The target is a DUF4259 domain-containing protein from Bacillales.

Target sequence (possibly one domain of the protein): MGTWGTDLWEDDFSCDVQEDWNHFMDEGMAPEKATQLILNEWLVELDDYDDDEERQPYEALLYIAVAALQLENEALQNTVKNKAIQLIDAGGDLPLWEDGDPADYEKRKKVLADFRSQLEKAKAN

Starting nanobody, numbered sequentially rather than by an antibody scheme: EVQLVESGGGLVQPGGSLRLSCAASGFTFSPVFNIGWVRRAPGKGEELVAYLRYLIGLTDYADSVKGRFTISADISKNTAYLQMNSLRVEDTAVYYCAKRRPGSGYYFDHWGQGTLVTVSS

Folding the sequences together gives this model.
């Protein structure tokens, strides 16, 4: 995974999701429809990973990114919120950080904890 | 085995057209993957001439080919294409198809072996 920092939008996977989302928003698509399209197509891509250990951190990244985008657009859905929290509680994308700088791992862990807290407090439909 | 195989290269006169194909085997193109065409002219480095984000239909082109080249893909045929119109001598190069999986950490993670395009009188 290509990264240039530890914040939510500082990796190439999350930025690709955001680019798709921003394109759909620029076309006037409803956030719920954009969510459906992104999840439907991105989850198919994740099924091409060879095993669950490789797949699960990217599934977490996907739901974290979608949850953040929904939250920014005041359109957080309970299903997305709950799935993102569940995936963070299961370790999130931290396995992708294990072979790098330990300081970055700890920073990412805090980023995930802070985002989880933000999601818990947020209203969802 | 995962492979990208280019075809459609050849000798063409200036002002002519060619359509390059890039067929995937051993895997299927995903709607969220990115595909590009890269060329290498003799004695020169790589130039990304066309790029496609399939899901959103976003395309990007090098200034040198903009308006003359068109990238596309047909997922049902597991194939990407480069339509090259108004060809010039400076378009002579080996053309490679390449794809990128989101989050791979590389610009492109799979490359074809290339197809030669020669533009000359």
């Amino acid at each position: 995974m290509g990264t240039w920092g530890t914040d939510l939008w500082e990796d190439d996977f999350s930025c690709d999701v955001q680019e798709d989302w921003n394109h759909f928003m620029d076309e006037g698509m409803a956030p719920e429809k954009a969510t459906q399209l992104i999840l439907n197509e991105w989850l198919v891509e994740l099924d091409d990973y060879d095993d669950d250990e490789e797949r699960q951190p990217y599934e977490a990244l996907l739901y974290i990114a979608v949850a953040a985008l929904q939250l920014e657009n005041e359109a957080l859905q309970n299903t997305v919120k709950n799935k993102a929290i569940q995936l963070i509680d299961a370790g999130g994308d931290l396995p992708l950080w294990e072979d790098g700088d330990p300081a970055d791992y700890e920073k990412r862990k805090k980023v995930l904890a802070d985002f989880r807290s933000q999601l818990e407090k947020a209203k969802a439909n | 085995e995962v492979q990208l195989v280019e075809s459609g290269g050849g000798l063409v006169q200036p002002g002519g057209s060619l359509r390059l194909s890039c067929a995937a085997s051993g895997f299927t193109f995903s709607p969220v993957f990115n595909i590009g065409w890269v060329r290498r002219a003799p004695g020169k480095g790589e130039e990304l001439v066309a790029y496609l984000r399939y899901l959103i239909g976003l395309t990007d082109y090098a200034d040198s080919v903009k308006g003359r080249f068109t990238i596309s893909a047909d997922i049902s045929k597991n194939t990407a294409y480069l339509q090259m119109n108004s060809l010039r001598v400076e378009d002579t190069a080996v053309y490679y198809c390449a794809k990128r999986r989101p989050g791979s950490g590389y610009y492109f993670d799979h490359w074809g072996q290339g197809t030669l395009v020669t533009v000359s009188s």

All structures and binding effects described here come from computation, not from measurement.

Round 1. Is Arg53Gln, in the binder's CDR2 loop, expected to strengthen binding?

Prediction: No, it probably weakens it greatly. Arg53 forms salt bridges with the target's Asp16, Glu19 and Asp20 and hydrogen-bonds to the Asp16 backbone. With glutamine, the binder cannot be placed reliably on the target, which suggests that this acidic cluster needs a positive partner. The starting design remains the template, the best design so far and the one that receives the next mutations.

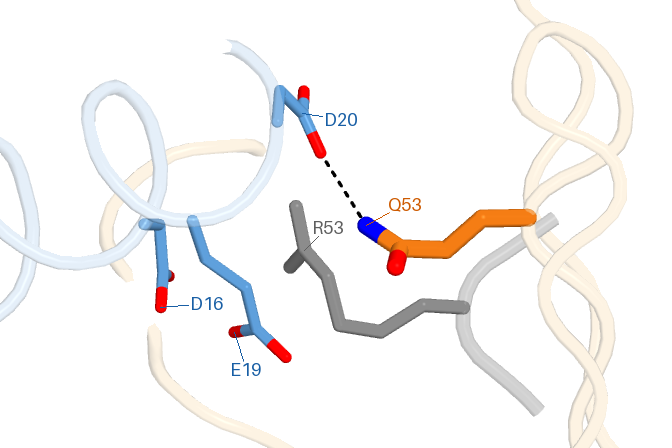
Arg53Gln, with the old side chain in gray, the new one in orange, and target residues Asp16, Glu19 and Asp20 in blue. Dashes in these pictures mark polar contacts in a single prediction; the discussion ignores those that don't recur across predictions.

Round 2. Do Ser30Gly and Val32Pro in CDR1, with Leu58Ser in CDR2, compromise recognition of the target?

Prediction: Yes, modelled recognition is compromised. In the template, Ser30 hydrogen-bonds to target Glu45, Val32 rests against target Glu41, Trp42 and Glu45, and Leu58 only grazes target Glu19. The variant has no dependable binding position, so its contacts are unknown. Losing a hydroxyl or constraining the loop with proline could matter, but no single mutation can be blamed. None is kept.

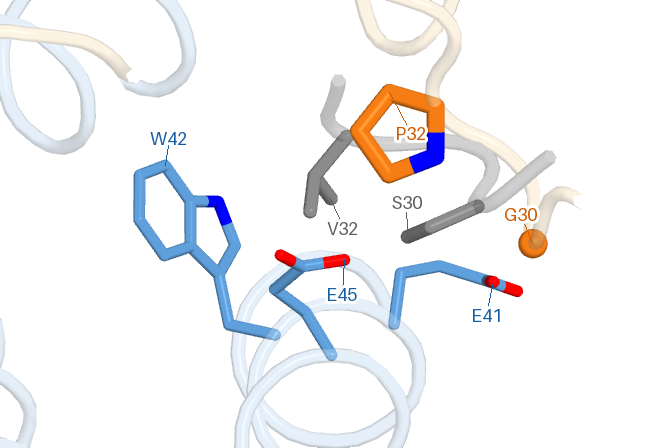
Val32Pro and Ser30Gly, with the variant laid onto the template's pose, near target Glu41, Trp42 and Glu45.

Round 3. Will Ile56Pro and Leu58Ile in CDR2, with Arg101Gln in CDR3, let the binder engage the target more strongly?

Prediction: No, it is expected to engage less strongly. Ile56 lies against target Asp20, His23 and Phe24, with a backbone hydrogen bond to His23, while the binder's Leu58 makes little contact. Its Arg101 pairs with target Glu45 and leans on target Tyr49. The variant's placement is uncertain, though a distorted CDR2 backbone and a lost charge are both plausible costs. The template stays.

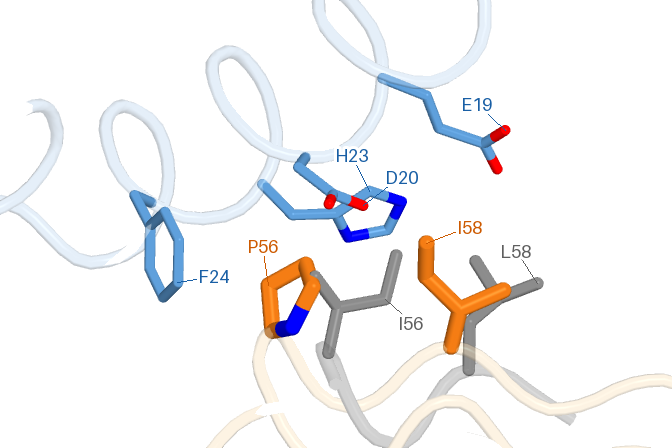
Ile56Pro and Leu58Ile beside target Glu19, Asp20, His23 and Phe24.

Round 4. Would Gly103Met, in CDR3, tighten or loosen the modelled grip on the target?

Prediction: Loosen it. Gly103 skims target residues including Asp12, Phe13, Asp16 and Tyr58, and the methionine variant yields no trustworthy arrangement of the complex. A loop passing so close to the target may have little room for a side chain. Glycine is retained.

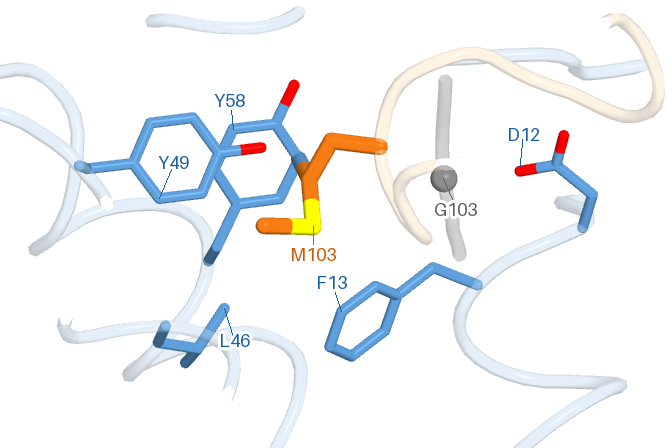
Gly103Met among target Asp12, Phe13, Leu46, Tyr49 and Tyr58.

Round 5. Is Leu58Lys, in CDR2, expected to strengthen binding?

Prediction: Yes, likely by a large margin. Leucine only brushes target Glu19, whereas lysine forms a salt bridge with it, apparently putting an idle position to use. Farther away, the binder's Pro102 gains contact with target Phe13, and its Gly103 backbone hydrogen-bonds to target Asp12. This variant becomes the template.

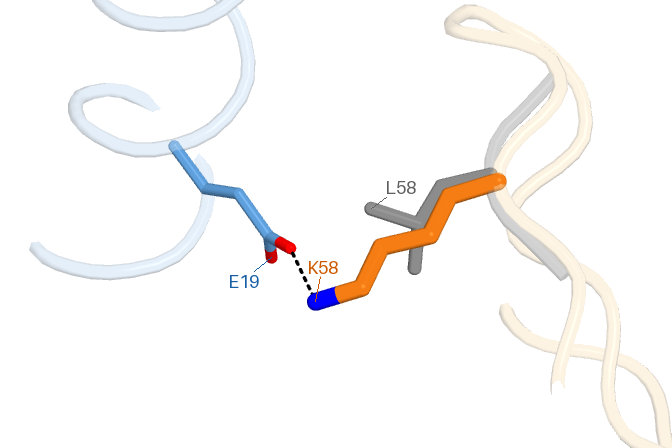
Leu58Lys next to target Glu19.

Round 6. Do Thr28Lys and Phe29Ser in CDR1, with Pro102Leu in CDR3, compromise recognition of the target?

Prediction: No, modelled recognition improves. Neither Thr28 nor Phe29 holds a steady contact, but Lys28 hydrogen-bonds to the backbone of target Asp47, and Ser29 rests on target Val44. Pro102 touches target Phe13 and Trp42, while leucine keeps Trp42 and adds packing and a backbone hydrogen bond with target Glu45. Unlike proline, leucine has a backbone NH to donate, which may help.

The binder also shifts. Its Phe33, Asn34 and Arg53 all reach target Glu41, while its Ser30 releases target Glu45 and its Val32 leaves target Glu41 and Trp42. The credit cannot be divided among the mutations, and all three enter the template.

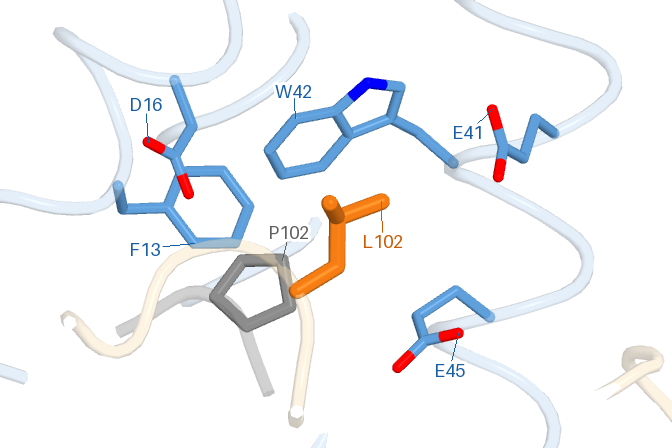
Pro102Leu with target Phe13, Asp16, Glu41, Trp42 and Glu45.

Round 7. Will Phe33Lys in CDR1, Lys58Ser in CDR2 and Gly105Arg in CDR3 let the binder engage the target more strongly?

Prediction: No, it is expected to engage about as strongly. Lys33 hardly reaches target Glu41, against which phenylalanine packs, and Ser58 gives up the salt bridge to target Glu19. In exchange, Arg105 replaces glycine's backbone hydrogen bond to target Asp12 with a salt bridge, and binder residues 27 to 29 pick up target Asp48. Gains and losses may cancel. The template is unchanged.

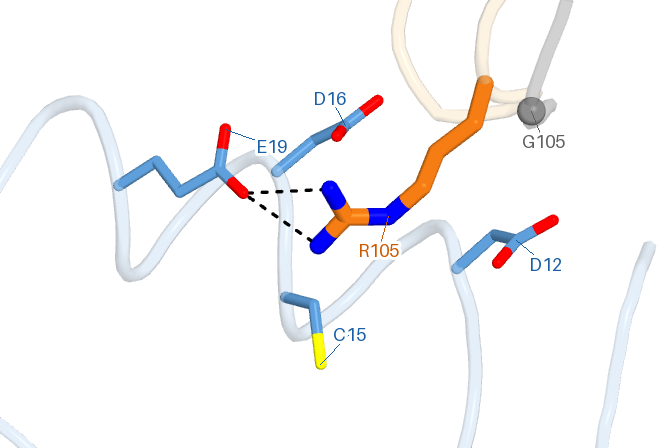
Gly105Arg near target Asp12, Cys15, Asp16 and Glu19.

Round 8. Would Gly105Arg alone tighten or loosen the modelled grip on the target?

Prediction: Loosen it. Glycine's backbone hydrogen bond to target Asp12 disappears, and this time arginine merely grazes that residue. New hydrogen bonds from the binder's Lys28 and Ser29 to target Asp48 apparently fail to compensate. A nearby opposite charge does not guarantee a salt bridge, and the template keeps Gly105.

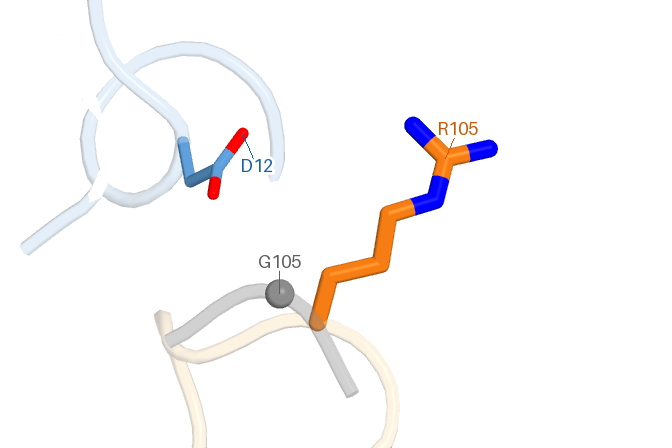
Gly105Arg beside target Asp12.

Round 9. Is Leu55Phe, in CDR2, expected to strengthen binding?

Prediction: No, it probably weakens it. Leu55 sits against target Phe24 and Glu41. Phenylalanine keeps both and adds target Leu37, while CDR1 gains contacts with target Asp48 but loses the hydrogen bond from its Asn34 to target Glu41. The contacts do not clearly explain the decline, although the rigid ring may fit less comfortably. Leucine stays.

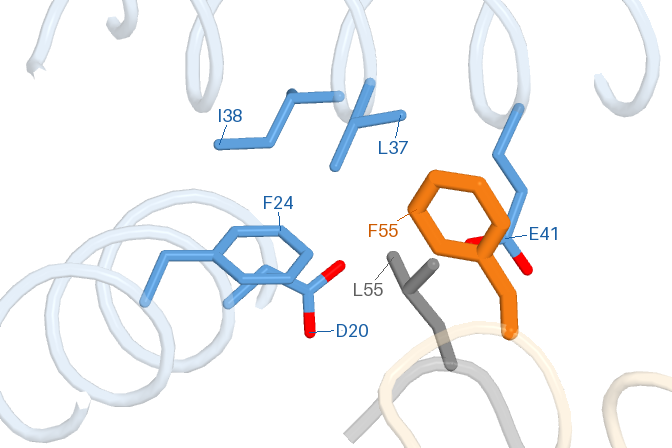
Leu55Phe among target Asp20, Phe24, Leu37, Ile38 and Glu41.

Round 10. Does Phe33Arg, in CDR1, compromise recognition of the target?

Prediction: No, modelled recognition improves. Arginine preserves phenylalanine's packing against target Glu41 and adds a salt bridge to it. The binder's Asn34 loses its hydrogen bond to that glutamate, while its Lys28 and Ser29 gain hydrogen bonds to target Asp48. Lysine at position 33 makes no such bridge in round 7, so arginine's reach and broad charged group may matter, though other mutations cloud that comparison. Arg33 joins the template.

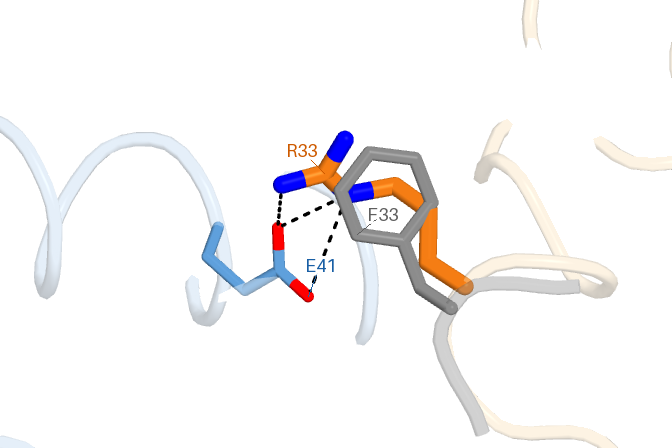
Phe33Arg next to target Glu41.

Round 11. Will Lys28Asp and Asn34Asp in CDR1, with Gly103Ala in CDR3, let the binder engage the target more strongly?

Prediction: No, it is expected to engage far less strongly. Lys28 contacts target Asp47 and Asp48, and Asn34 lightly touches target Glu41 and Glu45. The new aspartates put negative charge beside target Asp48 and Glu45, respectively. Ala103 rests on target Phe13 but lacks glycine's backbone hydrogen bonds to target Phe13 and Asp16, and the binder's Ser29 and Leu102 lose backbone bonds too. Repulsion and a disturbed CDR3 may both contribute. All three mutations are dropped.

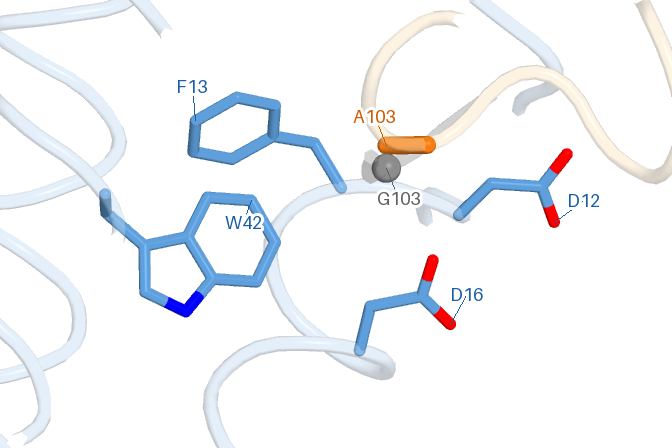
Gly103Ala with target Asp12, Phe13, Asp16 and Trp42.

Round 12. Would Arg101Tyr, in CDR3, tighten or loosen the modelled grip on the target?

Prediction: Loosen it. In this template, Arg101 lies against target Tyr49 and forms a salt bridge with target Glu54. Tyrosine holds no lasting contact, and the binder loses backbone hydrogen bonds from Leu102 to target Glu45 and from Gly105 to target Asp12. The arginine seems to anchor the surrounding loop, and it is retained.

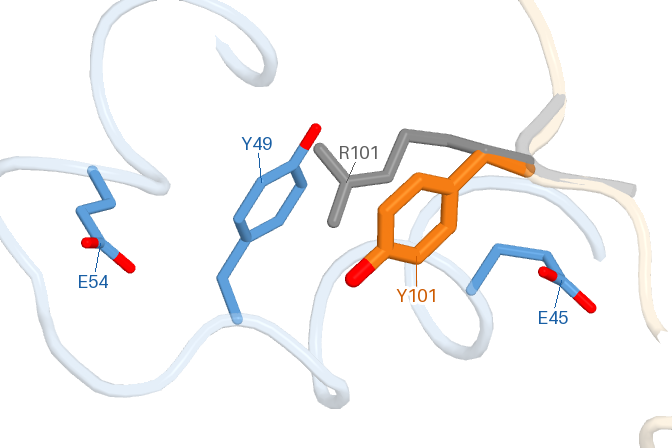
Arg101Tyr near target Glu45, Tyr49 and Glu54.

Round 13. Is Leu55Pro, in CDR2, expected to strengthen binding?

Prediction: No, it probably weakens it greatly. Proline touches the same target residues as leucine, Asp20, Phe24 and Glu41, so local contacts do not explain the result. Elsewhere, the binder's Arg53 swaps target Glu41 for Glu19, and its Leu102 and Gly103 lose backbone hydrogen bonds to target Glu45 and Phe13. Proline may reshape CDR2 and alter how the whole binder sits. The template keeps Leu55.

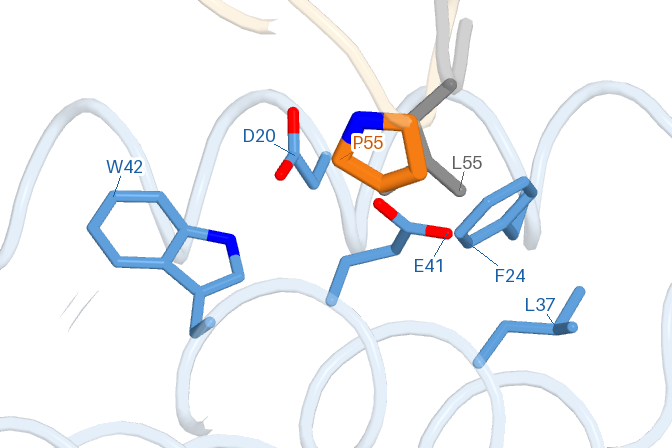
Leu55Pro among target Asp20, Phe24, Leu37, Glu41 and Trp42.

Round 14. Does Gly103Trp, in CDR3, compromise recognition of the target?

Prediction: Yes, modelled recognition is compromised. Tryptophan nestles against target Phe13, Leu46, Tyr49 and Tyr58 and hydrogen-bonds to Tyr49. However, glycine's backbone bonds to target Phe13 and Asp16 vanish, as do those made by the binder's Leu102 and Gly105. Together with the methionine result, this suggests that a close backbone approach is worth more here than added packing. Glycine stays.

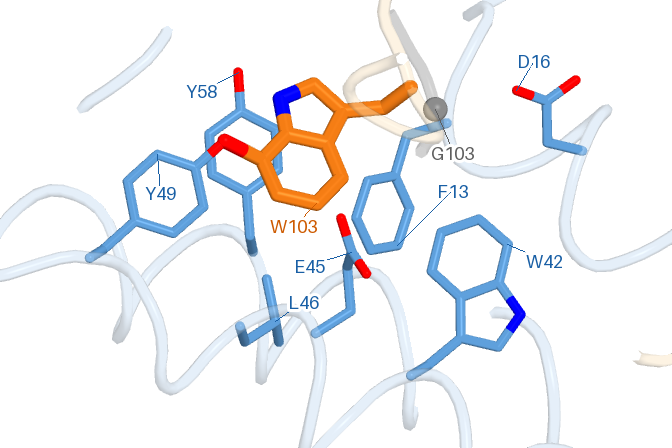
Gly103Trp with target Phe13, Asp16, Trp42, Glu45, Leu46, Tyr49 and Tyr58.

Round 15. Will Arg100Ser, in CDR3, let the binder engage the target more strongly?

Prediction: No, it is expected to engage less strongly. Arg100 forms a salt bridge with target Asp16, while the short, neutral serine finds no stable partner. The binder also loses the bridges from its Arg53 to target Glu41 and from its Arg101 to target Glu54. Gains such as a hydrogen bond from its Asn34 to target Glu45 appear too small to offset this. The mutation is discarded.

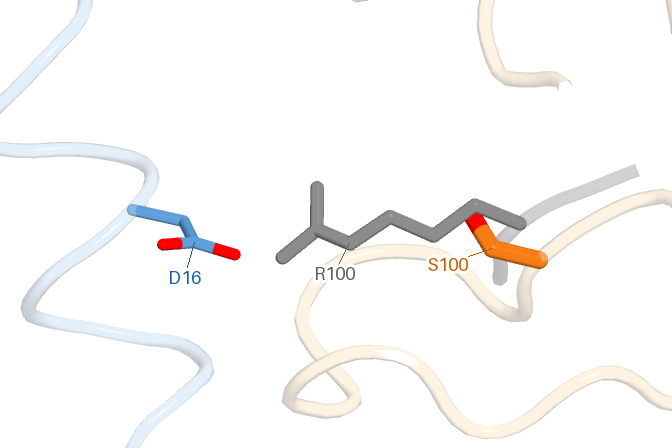
Arg100Ser beside target Asp16.

Round 16. Would Arg53Lys, in CDR2, tighten or loosen the modelled grip on the target?

Prediction: Neither, likely. Arg53 here bridges target Asp20 and Glu41, whereas lysine pairs with target Asp16, Glu19 and Asp20, much as arginine does in the starting design. The binder's Gly105 loses its bond to target Asp12 without an evident net cost. Set against glutamine in round 1, this suggests that positive charge matters more at position 53 than exact shape. The template keeps arginine.

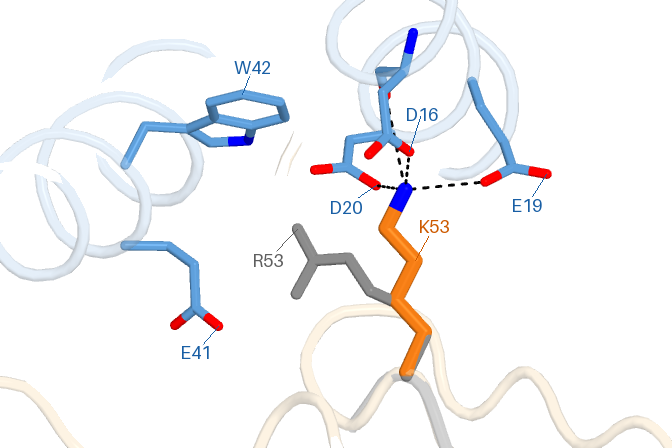
Arg53Lys among target Asp16, Glu19, Asp20, Glu41 and Trp42.

Round 17. Are Lys28Asp in CDR1, and Arg101Tyr and Ser104Val in CDR3, expected to strengthen binding?

Prediction: No, they probably weaken it greatly. Asp28 retains lysine's contacts with target Asp47 and Asp48 but brings a like charge close to Asp48. Tyr101 touches target Tyr49 but lacks arginine's bridge to target Glu54, and binder position 104 only skims the target as either serine or valine. The decline exceeds that of Arg101Tyr alone, plausibly through repulsion at position 28, though valine's share is not isolated. None is carried forward.

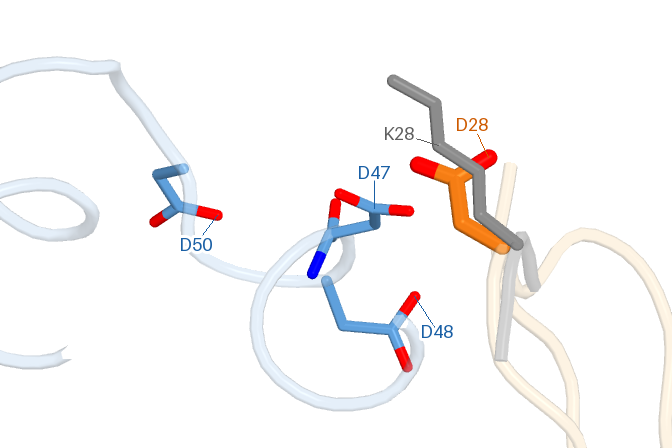
Lys28Asp near target Asp47, Asp48 and Asp50.

The best design overall is the template from round 10, carrying Thr28Lys, Phe29Ser, Phe33Arg, Leu58Lys and Pro102Leu. It is predicted to bind far better than the starting nanobody, and its interface is modelled with confidence.

Final sequence: EVQLVESGGGLVQPGGSLRLSCAASGFKSSPVRNIGWVRRAPGKGEELVAYLRYLIGKTDYADSVKGRFTISADISKNTAYLQMNSLRVEDTAVYYCAKRRLGSGYYFDHWGQGTLVTVSS

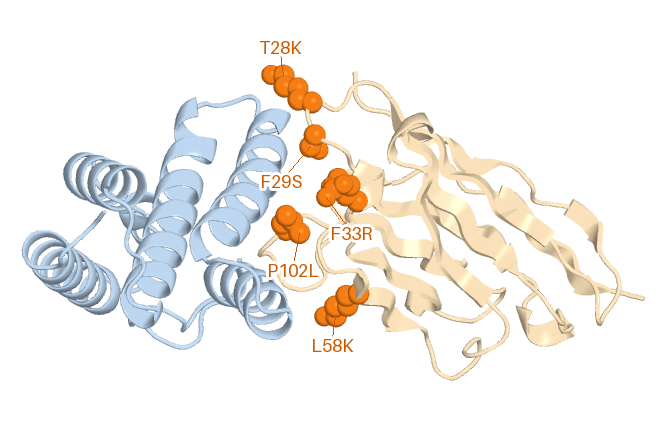
The whole final complex, with the target in pale blue, the binder in pale orange and the side chains that differ from the start as orange spheres.

Against this acidic target, the predictions favor positive side chains placed where they can pair with carboxylates. The clearest gains come from binder Lys58 facing target Glu19 and binder Arg33 facing target Glu41. The models also favor arginine or lysine at binder position 53 near target Asp20, Arg100 for target Asp16, and Arg101 for target Glu54 and Tyr49. The binder's Lys99 pairs with target Glu45 but is untested.

Between these charges, the favored design uses aliphatic side chains: Leu55 against target Phe24, Ile56 against target His23 and Leu102 against target Trp42. Its Lys28 and Ser29 meet the target around Asp47 and Asp48. Of these five positions, only 55 is tested alone. Glycine is favored at binder positions 103 and 105, apparently because it lets the CDR3 backbone hydrogen-bond to target Asp12, Phe13 and Asp16.

The predictions argue against removing the binder's charge at 53, 100 or 101, placing proline or phenylalanine at 55, and adding bulk at 103 or 105. Acidic residues at 28 and 34 also look unfavorable, although they appear only in combinations. On this target, extra contacts do not appear to pay when they displace the hydrogen bonds of the CDR3 backbone.